Designing a minibinder for a Verrucomicrobiota nucleotidyltransferase

How can a small protein grip a surface that mixes acidic side chains, nonpolar patches and the exposed edge of a strand? This site on a nucleotidyltransferase from Verrucomicrobiota presents all three, so a binder must cover greasy groups without leaving polar ones unpaired. All structures and outcomes here are computed, and none comes from an experiment.

Target sequence: MNTEEIQDALNWVRQETDLNTKALLLSGLVSELFRQQGFEPVVVGGSAIEFYTDGAYMSGDTDICWTGIRTPKREECAAVMAQIPGAKPHGGKSWQIENLWIDLLGEINYLAEKELAKIQTPVGFVVLIPIEDLLVGRVYAARKWTGYNEEDDDCAKKLMTSVLSQSVAFDWDEALKIANSPKYRCEAELLAVRKEVEQELAKPQD

Starting binder, 72 residues: SRLLEALERAFEPEGGEVIIKPVNGYYRIKFNKDKDHIFLASVPISEADDLAAAIAKARKGYAKYLKRKRRR

Co-folded model of the target and the binder:
């Protein structure tokens, strides 16, 4: 992208009034600029859940990790982000653009053996961490790691609802394999969350 | 819905699938074509009765996606 194309893309982001859509478009722009320098950005964490659920789950920040041969150094991150007018560093790994926050993190770590999902947008495409890793990871955080966590459980249930409603592609064999891995050991918790959401979806309205 | 039918008609020549999801006071308009999952536009639900404006916004999103997908 040349300077004119970057400005056009940023104007597209600025015109968007829906904050969730604005975050998706901005993630697309940032991802394209890093790809042009040979890096392979992947959106992770709560913002990946937000994008998979079309904004039903809302995240405050966009977290970008890296796959491929290497991760960008701080100088390389600064050089790429300097191409975006108004991008402001906020120490270490954090950047603010258009009142949105982007964290440029380290190498991605996920267990699913599958091609990464992509969302195409008018300003660029966004690559996402596998949804199976996200769901299992949130169930683990909610019910296994240090005991019950209500915020993580609410997030896991929102993501499970999207999965069970078939709003997103999901591989149960991969998810069960990941849940049984030494990293998580939370298959029982995963199945419990699924059952609870199935029961909630079966309830009559009112 | 009237919006979905209008979008399906408008995008019929493109050969993909139009998907609309109401989230947080917006319709999220998506288009699945070949292997691509495409976000086209977000339209406030309060403004969705203006079908022509919604279609125009989705067409702009698609035109931009096509331009980016081309090599030159």
């Amino acid at each position: 992208m040349n300077t004119e194309e970057i400005q056009d893309a940023l104007n597209w982001v600025r015109q968007e009034t829906d904050l969730n859509t604005k975050a998706l478009l901005l993630s697309g722009l940032v991802s394209e600029l890093f790809r042009q320098q040979g890096f392979e950005p992947v959106v992770v964490g709560g913002s990946a859940i937000e994008f998979y659920t079309d904004g039903a789950y809302m995240s405050g920040d966009t977290d970008i990790c890296w796959t491929g041969i290497r991760t960008p150094k701080r100088e390389e991150c600064a050089a790429v982000m300097a191409q975006i007018p108004g991008a402001k560093p906020h120490g270490g790994k954090s950047w603010q653009i258009e009142n949105l926050w982007i964290d440029l993190l380290g190498e991605i770590n996920y267990l699913a053996e599958k091609e990464l999902a992509k969302i195409q947008t008018p300003v660029g495409f966004v690559v996402l961490i596998p949804i199976e890793d996200l769901l299992v990871g949130r169930v683990y955080a909610a019910r296994k790691w240090t005991g019950y966590n209500e915020e993580d459980d609410d997030c896991a249930k929102k993501l499970m609802t999207s999965v069970l409603s078939q709003s997103v592609a999901f591989d149960w064999d991969e998810a069960l394999k990941i849940a049984n891995s030494p990293k998580y050991r939370c298959e029982a918790e995963l199945l419990a969350v699924r059952k609870e959401v199935e029961q909630e979806l079966a309830k009559p309205q009112d | 819905s009237r919006l979905l039918e209008a979008l399906e008609r408008a995008f019929e020549p493109e050969g993909g699938e139009v998907i609309i999801k109401p989230v947080n006071g917006y319709y999220r308009i998506k288009f699945n074509k070949d292997k691509d999952h495409i976000f086209l536009a977000s339209v406030p639900i309060s403004e969705a009765d203006d079908l022509a404006a919604a279609i125009a916004k989705a067409r702009k999103g698609y035109a931009k996606y096509l331009k980016r997908k081309r090599r030159r």

Each variant is built on the working design, the best so far, and compared with it. Residues belong to the binder unless identified as the target's.

1. What does Val23Ile/Asp36Pro/Gly61Asn do? Prediction: It ranks worse than the start. Val23 rests against target Asp54 and Gly55, Asp36 meets target Gln120, and Gly61 grazes target Trp12 and Pro122. The variant cannot be placed reliably. Proline may disturb the third strand, or the larger side chains may crowd their neighbours.

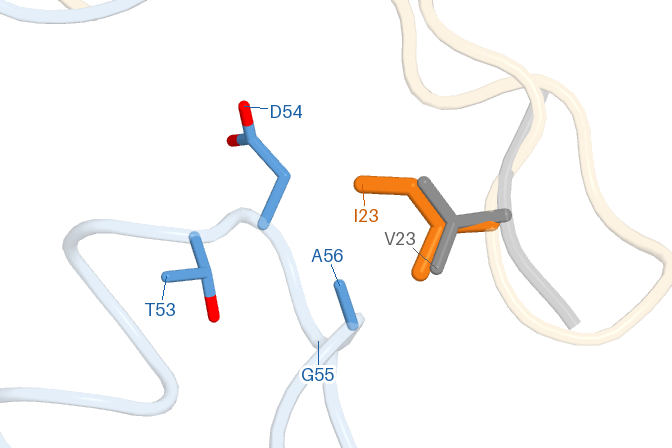
Val23Ile is overlaid on the earlier design's pose, with the old side chain gray, the new one orange, and target Thr53, Asp54, Gly55 and Ala56 blue. The close-ups each come from a single predicted structure, whose polar contacts are dashed; the text counts only contacts that most of the models share.

2. How does Tyr26Leu/Lys30Arg fare? Prediction: Binding is expected to diminish sharply. Tyr26 hydrogen-bonds to target Thr17 and lies against target Asp18, while Lys30 forms a salt bridge with target Asp54. Leucine lacks the hydroxyl and arginine reshapes the charged tip, but without a dependable model neither can be singled out.

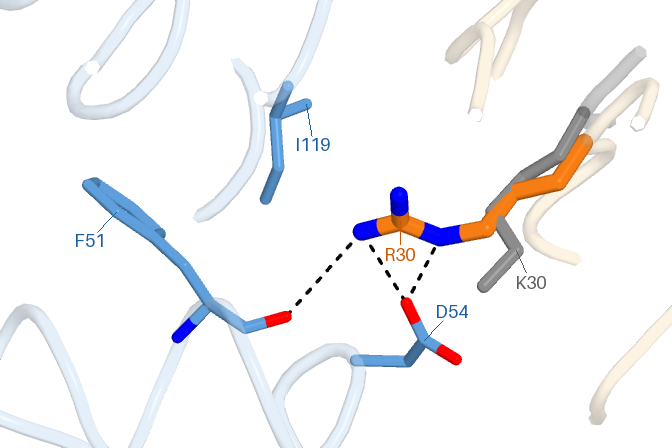
Lys30Arg is shown with target Phe51, Asp54 and Ile119.

3. What follows from Val23Leu/Asp36Gly/Lys57Ile? Prediction: It ranks far worse. Isoleucine cannot reproduce the salt bridge from Lys57 to target Glu16, glycine removes the side chain beside target Gln120, and leucine changes the shape facing target Asp54 and Gly55. Any of these could contribute, and the new contacts are uncertain.

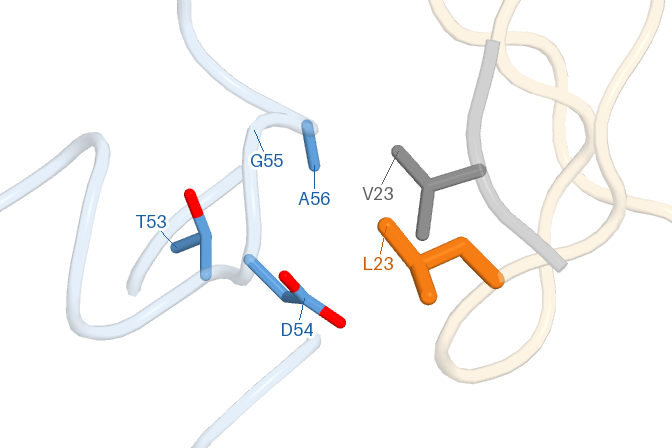
Val23Leu appears beside target Asp54, Gly55 and Ala56.

4. What about Arg28Lys/Arg72Gln? Prediction: A large predicted gain makes this the working design. On the second strand, Lys28 keeps arginine's salt bridge to target Asp18 and hydrogen bond to the target Asp54 backbone, and turns simple contact with target Asn20 into a hydrogen bond. At the tail, Gln72 brushes target Phe125, where arginine had no lasting partner. Arg68 also trades its hydrogen bond to target Val123 for bonds to target Gln120 and Thr121. Lysine's compact tip may suit its polar surroundings, though neither substitution is tested alone.

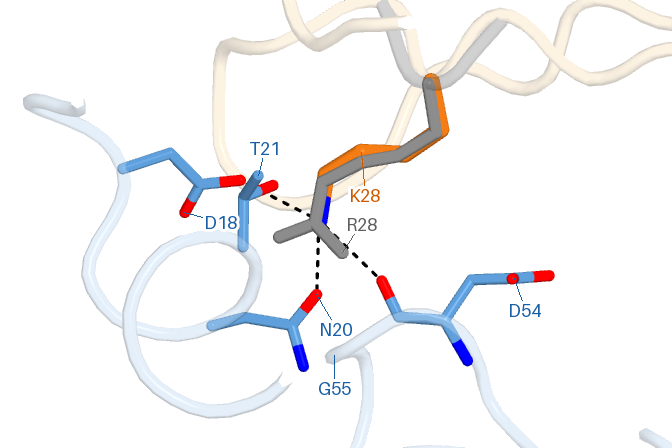
Arg28Lys is shown among target Asp18, Asn20 and Asp54.

5. How does Asp36Leu/Tyr65Arg compare? Prediction: It is expected to hurt badly. Asp36 and Tyr65 both lean on target Gln120, from the third strand and second helix respectively. Exchanging a ring for a flexible cation may loosen that packing, but no trustworthy arrangement emerges to show it.

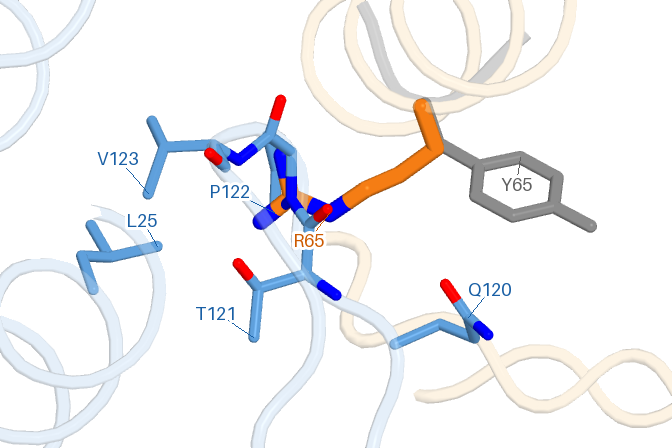
Tyr65Arg is overlaid on the earlier pose near target Leu25, Gln120 and Pro122.

6. What is the effect of Asn24Gln/Lys60Met/Arg71Tyr? Prediction: The predicted loss is large. Asn24 hydrogen-bonds from a loop to the target Gly55 backbone, Lys60 lies against target Trp12, and Arg71 pairs with target Glu5. The variant's placement is unresolved. A longer amide or the removal of positive charges might be responsible.

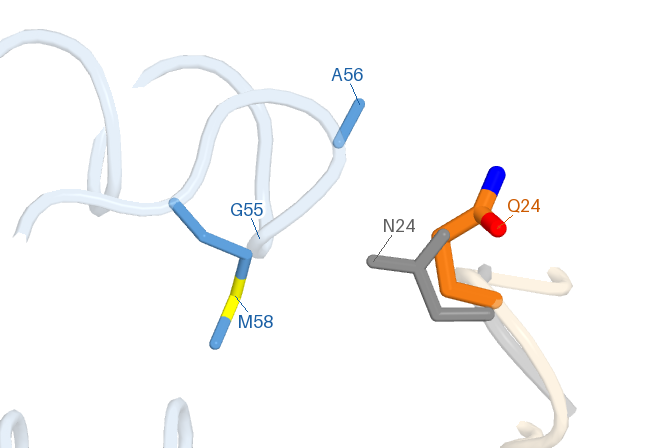
Asn24Gln is superimposed on the earlier pose beside target Gly55, Ala56 and Met58.

7. Where does Phe39Tyr/Leu40Phe rank? Prediction: It ranks far worse. Phe39 nestles against target Thr21 and Leu24 while its backbone bonds to that of target Gln120, and Leu40 only skims target Pro122. An added hydroxyl or a bulkier neighbour may not fit here, although the model is too uncertain to say.

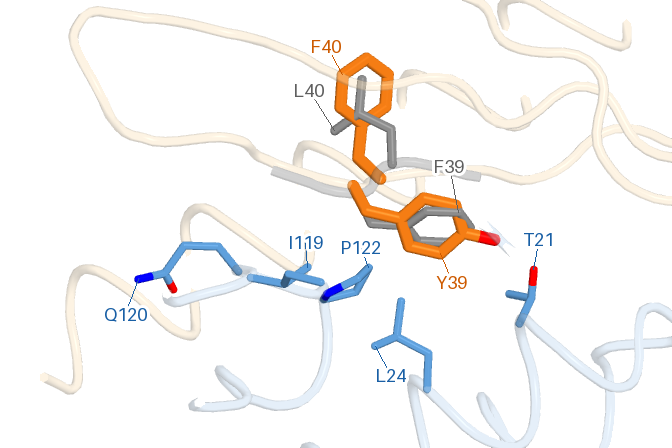
Phe39Tyr/Leu40Phe is overlaid on the earlier pose with target Thr21, Leu24, Gln120 and Pro122.

8. What happens with His37Glu/Phe39Val/Arg68Val? Prediction: It is predicted to diminish binding greatly. His37 and Phe39 both pair with the target Gln120 backbone, and Arg68 hydrogen-bonds to target Gln120 and Thr121. No convincing complex results. Backbone bonding remains chemically possible, so lost side-chain support or the added negative charge is a likelier cause.

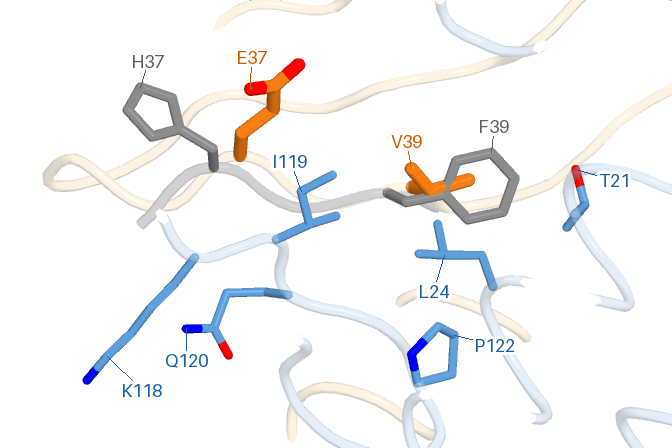
His37Glu/Phe39Val is shown with target Thr21, Leu24, Lys118 and Gln120.

9. And Phe39Val/Leu40Phe/Ser42Gln? Prediction: This brings a steep predicted loss. Ser42 hydrogen-bonds to target Asp18 and, like Phe39, touches target Thr21. Valine may underfill the ring's space while the larger residues crowd the strand, but the variant's contacts cannot be established.

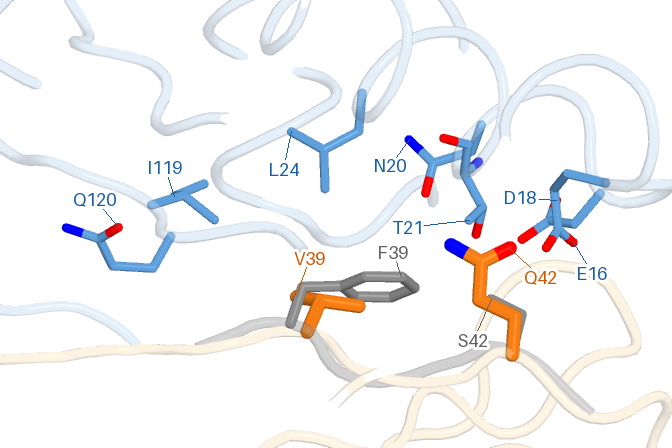
Phe39Val/Ser42Gln is laid over the earlier pose near target Asp18, Thr21, Leu24 and Gln120.

10. What does Tyr26Thr change? Prediction: The ranking is about level, and the substitution is not kept. Threonine still touches target Asp18 but loses the hydrogen bond to target Thr17, while Ser42 switches its hydrogen bond from target Asp18 to target Glu16. Tyrosine's ring and reach therefore seem dispensable.

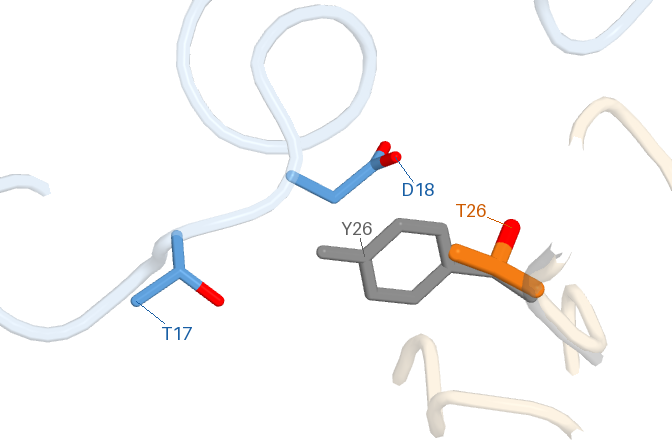
Tyr26Thr appears with target Thr17 and Asp18.

11. How does Arg71Gly fare? Prediction: It is expected to hurt severely. Glycine cannot make arginine's salt bridge to target Glu5, and the binder no longer has a well-defined placement. This end of the second helix probably needs a substantial side chain to reach the target.

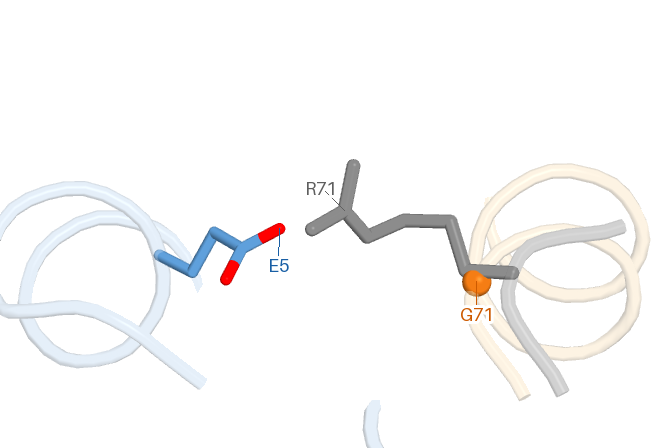
Arg71Gly is overlaid on the earlier pose beside target Glu5.

12. What comes of Val23Ser/Asp36Gln/Lys60Phe? Prediction: It ranks much worse. Ser23 exchanges valine's packing across target Asp54, Gly55 and Ala56 for a hydrogen bond to the target Asp54 backbone. Gln36 adds a hydrogen bond to target Gln120, and Phe60 retains contact with target Trp12. However, target Asp54 loses its salt bridge with Lys21 and its packing with Lys30. The new bonds apparently do not make up for what is lost.

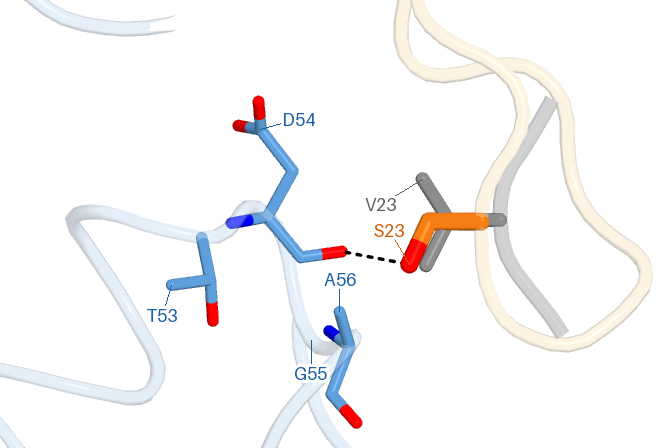
Val23Ser is shown beside target Asp54, Gly55 and Ala56.

13. Where does Ile20Leu/Ile55Val/Arg68Ser rank? Prediction: It ranks better and becomes the working design. Positions 20 and 55 make no persistent target contact before or after. Ser68 gives up arginine's hydrogen bonds, and Lys64 loses its salt bridge to target Asp8. Meanwhile, Gln72 bonds to target Gln120 and settles against target Phe125, and Arg71 reaches target Met1. A smaller residue at 68 may let the tail approach, though the other substitutions could also matter.

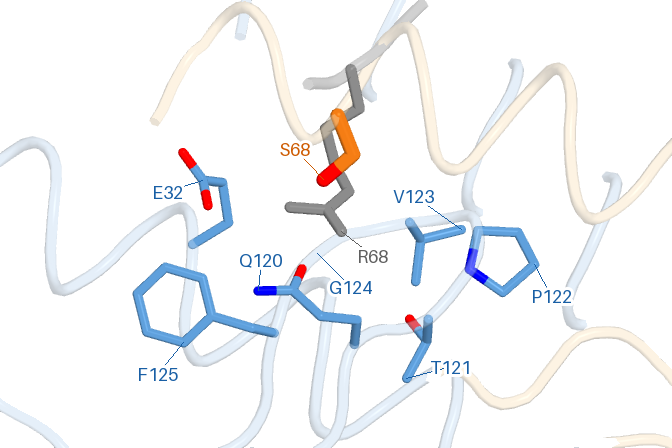
Arg68Ser is shown with target Glu32 and the stretch from Gln120 to Phe125.

14. What does Tyr26Arg/Tyr65Phe/Gln72Arg do? Prediction: Modelled binding diminishes sharply. The substitutions replace the partner of target Thr17, remove a hydroxyl from the ring beside target Gln120, and take away the tail amide bonded to that same residue. With the new geometry undetermined, their effects cannot be separated.

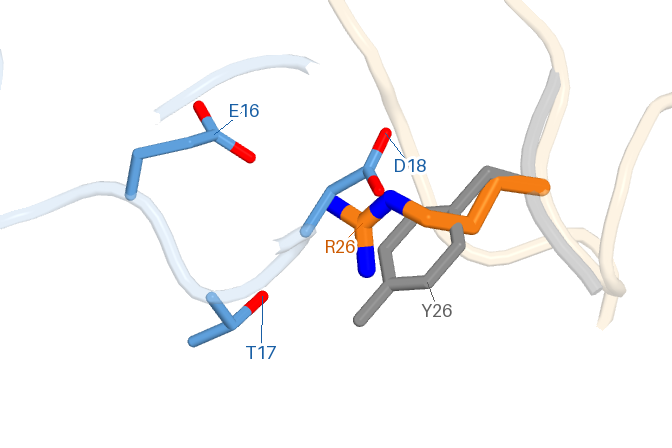
Tyr26Arg is superimposed on the earlier pose near target Glu16, Thr17 and Asp18.

15. How does Arg71Trp compare? Prediction: Expected binding is essentially unchanged, so Arg71 stays. Tryptophan forfeits the salt bridge to target Glu5 but lies against target Met1, Glu5 and Glu32. Broad packing can apparently stand in for charge here, which glycine could not offer.

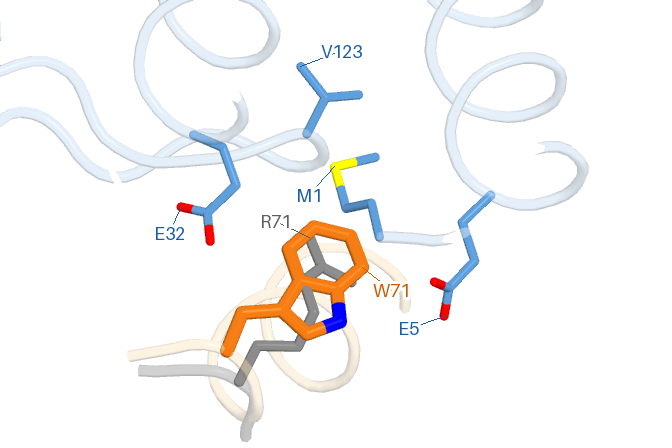
Arg71Trp appears among target Met1, Glu5, Glu32 and Val123.

16. What is the effect of Lys64Gly? Prediction: It is predicted to boost binding greatly and is kept. Lys64, in the second helix, rests on target Trp12 and Pro122, whereas glycine only grazes the proline. The contacts do not explain the gain. Removing lysine may relieve crowding or the cost of holding a charge against nonpolar rings.

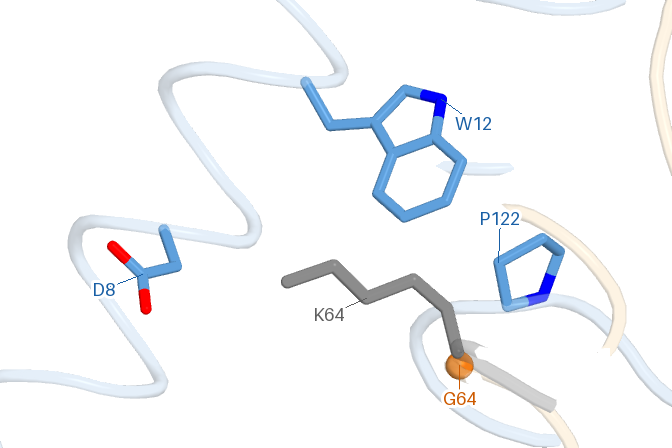
Lys64Gly is shown with target Asp8, Trp12 and Pro122.

The best design overall carries Ile20Leu/Arg28Lys/Ile55Val/Lys64Gly/Arg68Ser/Arg72Gln. It ranks far better than the start, and its interface is predicted with confidence.

Final sequence: SRLLEALERAFEPEGGEVILKPVNGYYKIKFNKDKDHIFLASVPISEADDLAAAVAKARKGYAGYLKSKRRQ

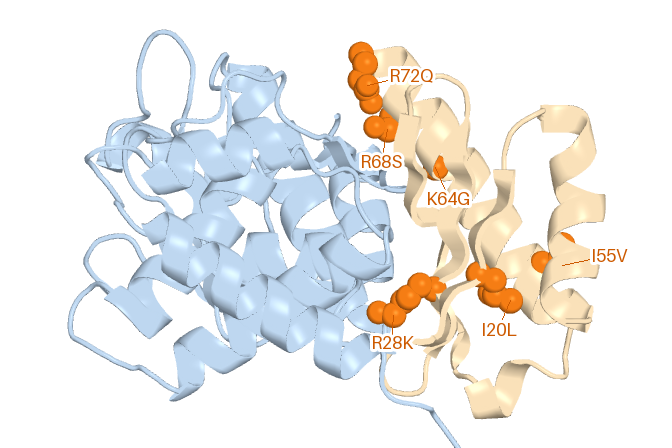
The whole final complex has the target in pale blue and the binder in pale orange, with side chains that differ from the start as orange spheres.

What does this target want from a binder? The predictions favor a strand whose backbone pairs with target Gln120 through positions 37 and 39, with phenylalanine at 39 covering target Thr21 and Leu24. Asp36, Ile38, Tyr65 and Gln72 gather around that same glutamine. Lysines answer the acids: 21 and 30 for target Asp54, 28 for target Asp18, and 57 for target Glu16. Val23 and Asn24 fit the target loop around Gly55, small polar Ser42 supplies hydrogen bonds, and Lys60 lies against target Trp12.

Along the second helix, the predictions favor glycine at 64, accommodate serine at 68, and accept either arginine or tryptophan at 71. The clearest things to avoid are lysine at 64 and glycine at 71. Replacing Val23, Asp36 or Phe39 also always accompanies a predicted loss, though each is changed only alongside other positions.